Designing a minibinder against a bifunctional deaminase-reductase domain protein

The target is a bifunctional deaminase-reductase domain protein from Actinomycetes.

Target sequence: MAGLARDNAQMDLRLLHASSISTDDLRELYAYPDHPTLRMNFVATLDGAANGSDGRSGSINNPADKLVYNLNRELSQVVLVGAQTAHVEGFRPAVDGEPPVVAVTRSGLIPREWRTSPDAAGGGAILVTCADAATLTDARDLLGEEHVWVLGDHEVDLAAMKARLVAAGWTRILSEGGPRFFSALLAEGLVDELALSYVARLISGDHHPRITEGRPSDAHLTRRHLLDIDGTLIGLWDVSY

Starting binder: GWGSENDTPEEKKIREYYLKELMKLIKKSKDLKELDDLQDLYFKVEDEDFEEVEKMAEEIEEVIRR

Every structure and every effect on binding described here is a computational prediction, not a measurement.

1. The first mutant combines Y42->N and E46->Q in the binder's second helix. Y42 lies against S107 and L109 in a target loop, while E46 only grazes the target's R106 and S107. The predicted consequence of this pair is that binding worsens sharply. The mutant has no reliable placement on the target, so there are no new contacts to inspect. Asparagine is probably a poor substitute for a broad aromatic ring next to a leucine, though the charge lost at position 46 could matter too.

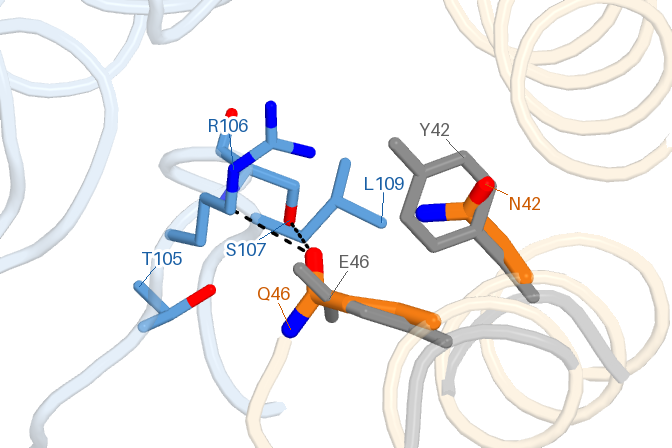
Y42->N and E46->Q with target residues T105, R106, S107 and L109; in the close-ups, old side chains are gray, new ones orange and target residues blue. Here and below, any dashes link polar atoms that lie close in one sampled model; the discussion ignores those that don't recur across predictions.

2. Next come E46->K and D49->L. The binder's E46 sits at the edge of the target's R106, and D49, in the loop after the second helix, forms a salt bridge with the target's R180. Relative to the baseline, the predicted interaction is much weaker, and no convincing complex emerges. Both substitutions remove a negative charge near an arginine, and one replaces it with a positive charge, so electrostatics is a likely cause.

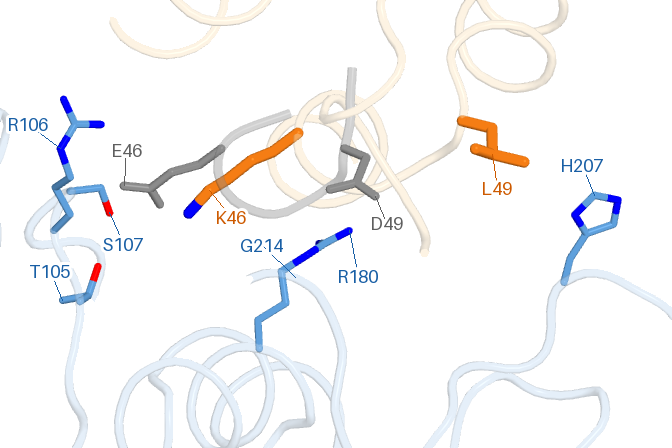
E46->K and D49->L with target residues R106, S107, R180 and H207 among those drawn.

3. This mutant carries K27->R and K44->R. K27, in the binder's first helix, hydrogen-bonds to the backbone of the target's A134, and K44 brushes the target's Q84. What these substitutions do to predicted binding is leave it about as it is. R27 makes the same backbone hydrogen bond, and R44 stays just as peripheral. One long, positive side chain apparently serves as well as the other, and the baseline keeps its lysines.

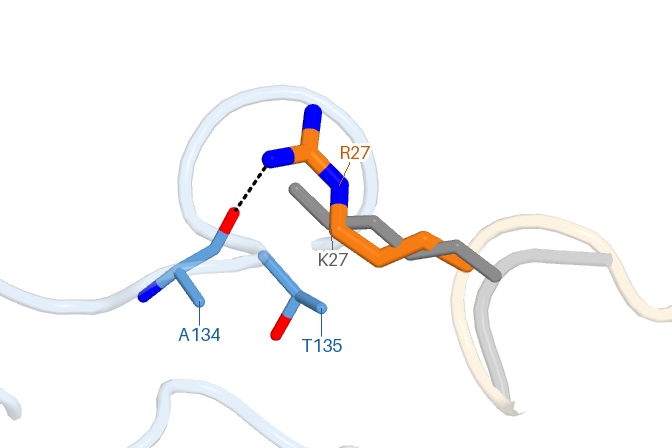
K27->R with target residues A134 and T135.

4. Here K44->R returns alongside M23->P. K44 is only at the fringe of the target's Q84, but M23, in the first helix, nestles against the target's L109, A134 and T135. If these substitutions are made, the binder is expected to bind far worse. Its position on the target becomes uncertain. Since R44 was tolerated in the previous mutant, proline is the likely culprit: it removes methionine's long nonpolar side chain and lacks the backbone NH that a helix needs for its hydrogen bonding.

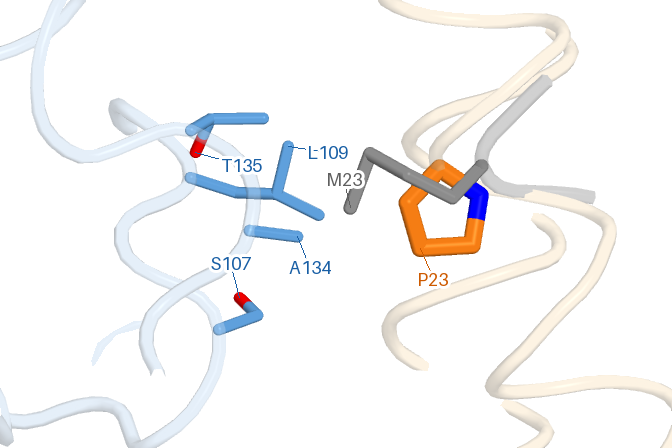
M23->P with target residues S107, L109, A134 and T135.

5. The substitutions are Y42->L and E48->M. Y42 covers the target's S107 and L109, and E48, a binder loop residue, lightly touches the target's Q84 and R180. The flag on this pair is a large predicted affinity loss. L42 still meets L109 but no longer S107, and M48 finds no lasting partner. The binder's E46 gains a hydrogen bond to the S107 backbone, but M23 loses L109, K27 loses its bond to A134, and L35 leaves the target's R115. Being hydrophobic may not be enough at position 42, where the ring's shape could help seat both helices.

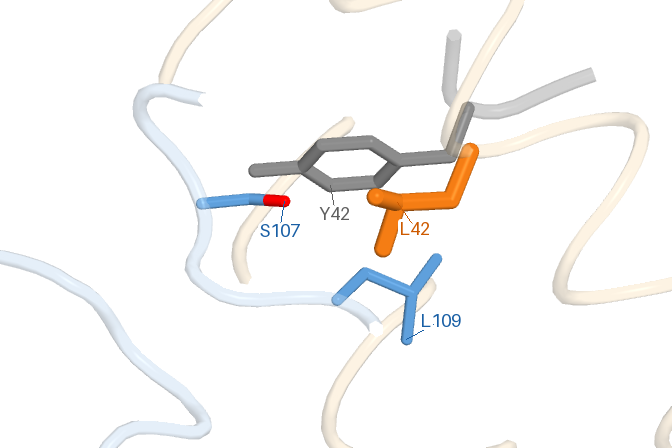
Y42->L with target residues S107 and L109.

6. Now E46->V is paired with E48->M. Both glutamates are marginal contacts, E46 near the target's R106 and S107, and E48 near its Q84 and R180. For this pair, the prediction is that binding worsens. Neither new side chain holds on to the target, although the binder's D47 now rests against R180. The contacts explain little, but even loosely placed acids may benefit from nearby arginines, and valine is a poorer helix former than glutamate.

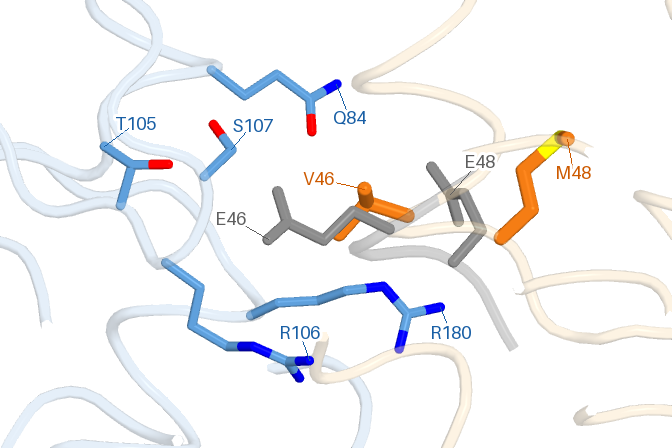
E46->V and E48->M with target residues Q84, T105, R106, S107 and R180.

7. This mutant makes M23->F and L35->V. M23 fits among the target's L109, A134 and T135, while L35, in the second helix, leans on the target's R115. Compared with the baseline, the modelled interaction is far weaker, with no dependable binding arrangement. Both positions stay hydrophobic, so shape is a plausible problem. Phenylalanine cannot bend as methionine does, and valine has less reach than leucine. Either change could be responsible.

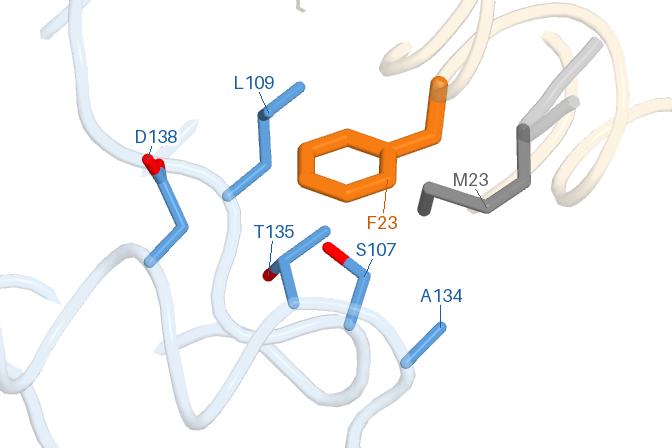
M23->F with target residues S107, L109, A134, T135 and D138.

8. Next are D36->S and F43->W, both in the second helix. D36 forms salt bridges with the target's R112 and R115, and F43 sits against the target's A83, Q84, H87 and L109. Their predicted effect on binding is to strengthen it, and this mutant becomes the baseline. W43 keeps phenylalanine's neighbors and adds a hydrogen bond to the target's T105. S36 still touches R112 and now hydrogen-bonds to H87 through both backbone and side chain. The salt bridges at position 36 disappear, as do the binder's Q39 bond to R115 and D40's links to H87 and R112. Tryptophan probably fills its site better while offering a ring NH, but serine may share the credit.

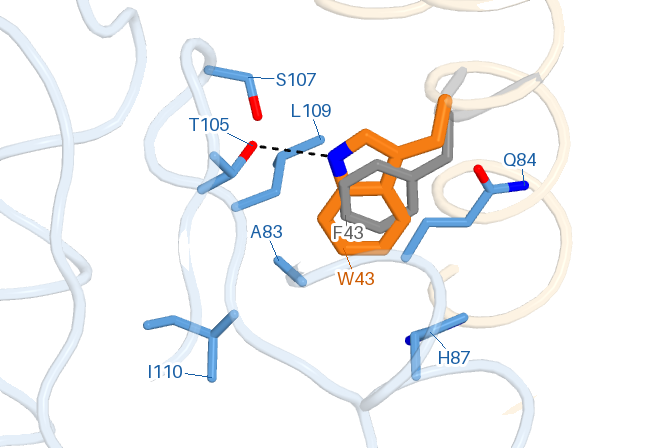
F43->W with target residues A83, Q84, H87, T105, S107, L109 and I110.

9. On the new baseline, the substitutions are Q39->M and E48->Q. Q39 lies against the target's H87 and L109 and hydrogen-bonds to the backbone of its I110, while E48 now has a salt bridge with the target's R180. With these changes, the binder is predicted to bind worse. M39 preserves the packing but loses the hydrogen bond, and Q48 only skims R180. Methionine has glutamine's reach without its amide, which may leave a target backbone group short of a partner. The cost cannot be divided between the two substitutions.

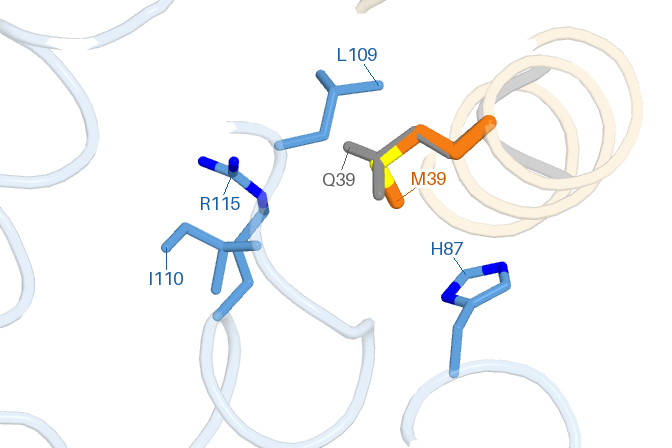
Q39->M with target residues H87, L109, I110 and R115.

10. This mutant combines Q39->E and Y42->Q. Both original residues touch the target's L109, with Q39 also reaching H87 and the I110 backbone, and Y42 reaching S107. The computed flag here is a major loss of affinity. The binder shifts on the target: E39 gives up glutamine's contacts for a salt bridge with R112, and Q42 retains only L109. In the first helix, M23 loses L109 and A134, and I26 loses L109. The binder's L19 and K20 meet A134 instead, and its W2 picks up the target's V104. The new contacts seem a poor exchange for the hydrophobic cluster around L109.

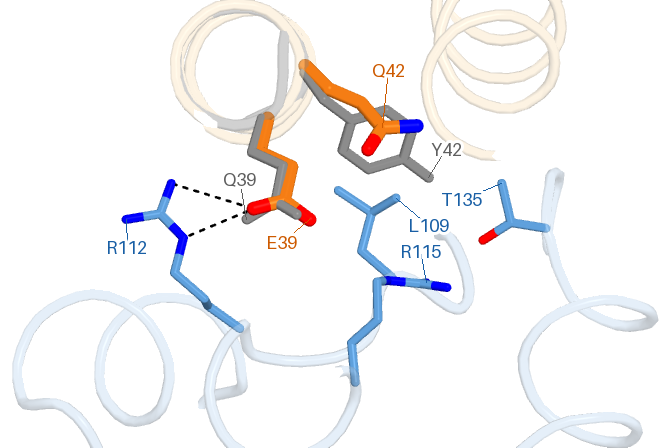
Q39->E and Y42->Q with target residues L109, R112, R115 and T135, the old binder laid onto the new pose.

11. Here the substitutions are I26->V and E46->K. The binder's I26 rests on the target's L109, and in this baseline E46 forms a salt bridge with the target's R106. The consequence, as modelled, is that binding worsens greatly, and no trustworthy docked structure results. Lysine would put a positive charge beside R106, which fits the similar result in mutant 2. Valine also shortens the side chain that reaches L109, so charge may be only part of the story.

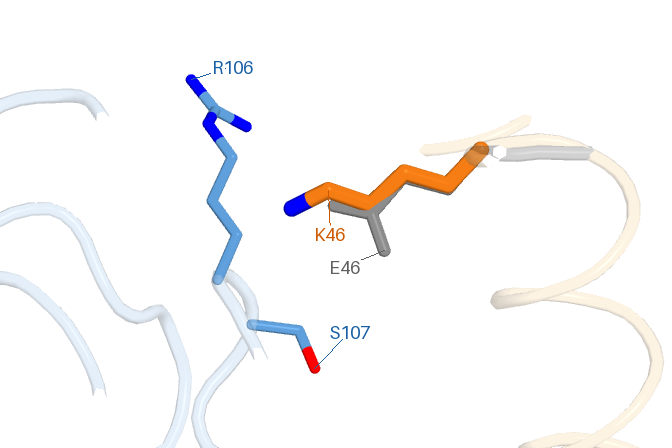
E46->K with target residues R106 and S107, the variant laid onto the earlier design's pose.

12. Q39->E appears again, this time with D49->E. Q39 touches the target's H87 and L109 and bonds to its I110 backbone, and D49 pairs with the target's R180. Against the baseline, the expected interaction is much weaker. E39 keeps L109 and finds a salt bridge with the target's R115, but loses H87 and I110. E49 has the same charge as aspartate yet hardly reaches R180, suggesting that side-chain length matters in this loop. Every replacement of Q39 so far has lost the I110 hydrogen bond, which points to a role for its amide.

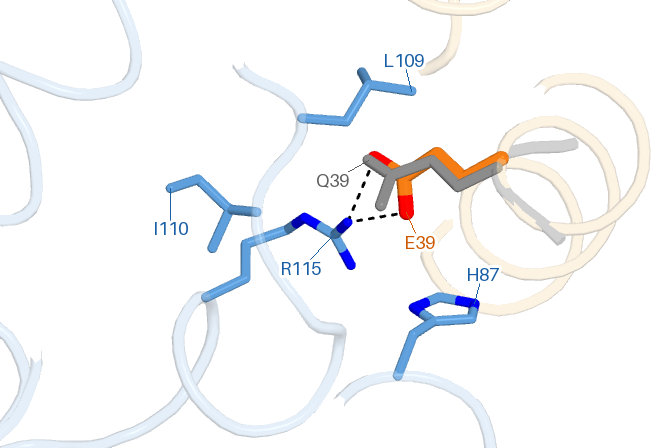
Q39->E with target residues H87, L109, I110 and R115.

13. Two neighbors in the first helix change, I26->Y and K27->A. I26 contacts the target's L109, and K27 hydrogen-bonds to the backbone of the target's A134. What this does to computed binding is weaken it substantially. Y26 stays on L109 and adds a hydrogen bond to the target's R115, while A27 makes no steady contact. The binder's L35 loses R115, although S36 gains a hydrogen bond to the target's R112 and D40 gains one to H87. Losing the anchor on A134 may be costly, or the larger tyrosine may displace L35.

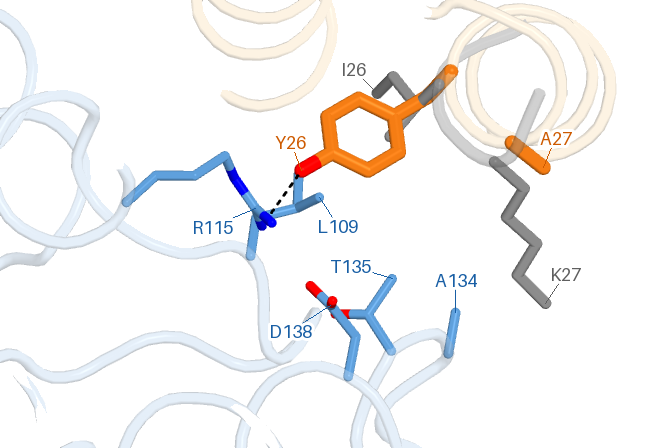
I26->Y and K27->A with target residues L109, R115, A134, T135 and D138.

14. This mutant carries W43->Y and K44->F. W43 sits among the target's A83, Q84, H87 and L109 and hydrogen-bonds to its T105, whereas K44 just brushes Q84. If both are changed, the binder is predicted to bind far worse. Y43 keeps only Q84 and H87, and F44 has no stable contact. The binder's Q39 gains hydrogen bonds to H87 and R115, S36 trades a bond to H87 for one to R112, and E48 loses its salt bridge with R180. Phenylalanine and tryptophan both reached A83 and L109, so tyrosine's hydroxyl may fit poorly here, though F44 could also contribute.

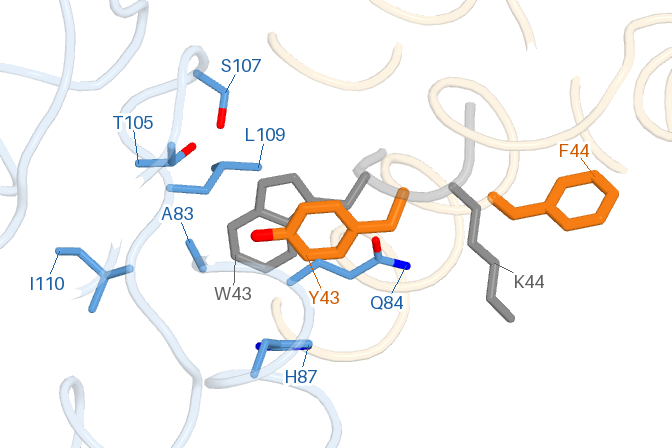
W43->Y and K44->F with target residues A83, Q84, H87, T105, S107, L109 and I110.

15. Next come K33->D and E48->G. K33, in the second helix, has no consistent contact with the target, and E48 forms a salt bridge with the target's R180. The flag on this pair is a predicted affinity gain, and it becomes the baseline. D33 makes a salt bridge with the target's R112, turning a possible repulsion into an attraction. G48 scarcely touches R180, but the binder's E52, in the third helix, now pairs with that arginine. The binder's D40 also gains a hydrogen bond to the target's Q84, and W2 reaches V104. Glycine may let the loop settle in a way that methionine and glutamine did not, although neither substitution is tested alone.

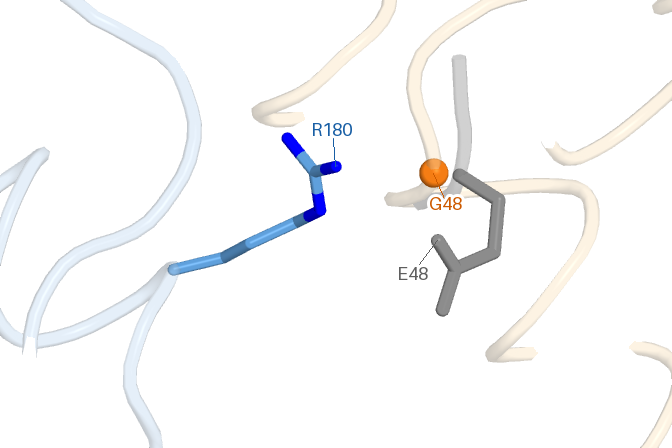
E48->G with target residue R180.

16. The substitutions here are L32->V and E46->V, both in the second helix. L32 lightly touches the target's R115 and T116, and E46 both lies against and forms a salt bridge with the target's R106. This pair is predicted to make binding much worse. V32 only grazes T116, and V46 loses touch with the target. The binder's D47 gains a salt bridge with R180, but W2 comes away from the target's V104, R180 and F181. Losing the R106 pairing is a likely cause, and two beta-branched residues may also unsettle the helix. The local contacts do not explain the change at W2.

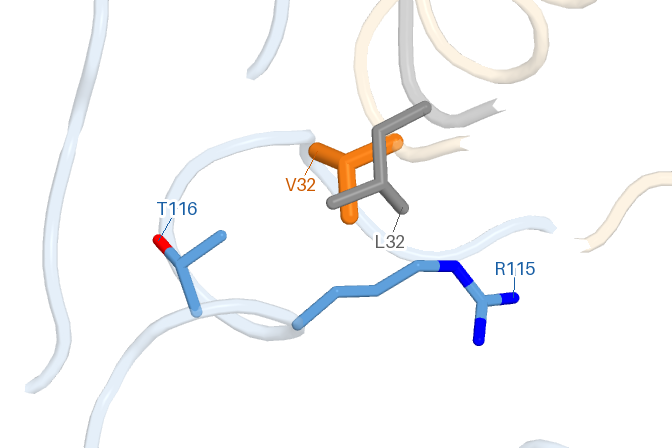
L32->V with target residues R115 and T116.

The best design overall is mutant 15, which carries K33->D, D36->S, F43->W and E48->G and is predicted to bind far better than the starting binder, with a confidently modelled interface.

Final binder: GWGSENDTPEEKKIREYYLKELMKLIKKSKDLDELSDLQDLYWKVEDGDFEEVEKMAEEIEEVIRR

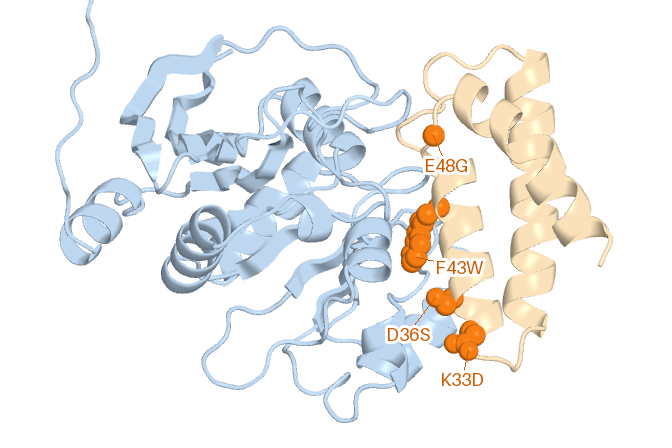
The whole final complex, with the target in pale blue, the binder in pale orange and the side chains that differ from the start as orange spheres.

The predictions favor a binder that surrounds the target's L109 with well-fitted side chains: flexible M23, branched I26, aromatic Y42 and a tryptophan at 43 that also fills the space by A83, Q84 and H87 and bonds to T105. Around this core, they favor specific hydrogen bonds: Q39 to the target's I110 backbone, lysine or arginine at 27 to its A134 backbone, and S36 to its H87 and R112. The binder's L35 rests on the target's R115, and W2, never substituted, covers the target's V104, R180, F181 and A184.

The target's arginines favor well-placed acids on the binder: D33 for R112, E46 for R106, D49 and E52 for R180, and E5 for R215, although E52 also sits close to the target's like-charged E213. Not every salt bridge is needed, since the best design does without those of D36 and E48. The predictions argue against proline in the first helix, non-aromatic residues at 42, tyrosine at 43, and replacing Q39, E46 or D49. Because the substitutions all come in pairs, each of these preferences for a single position remains an inference.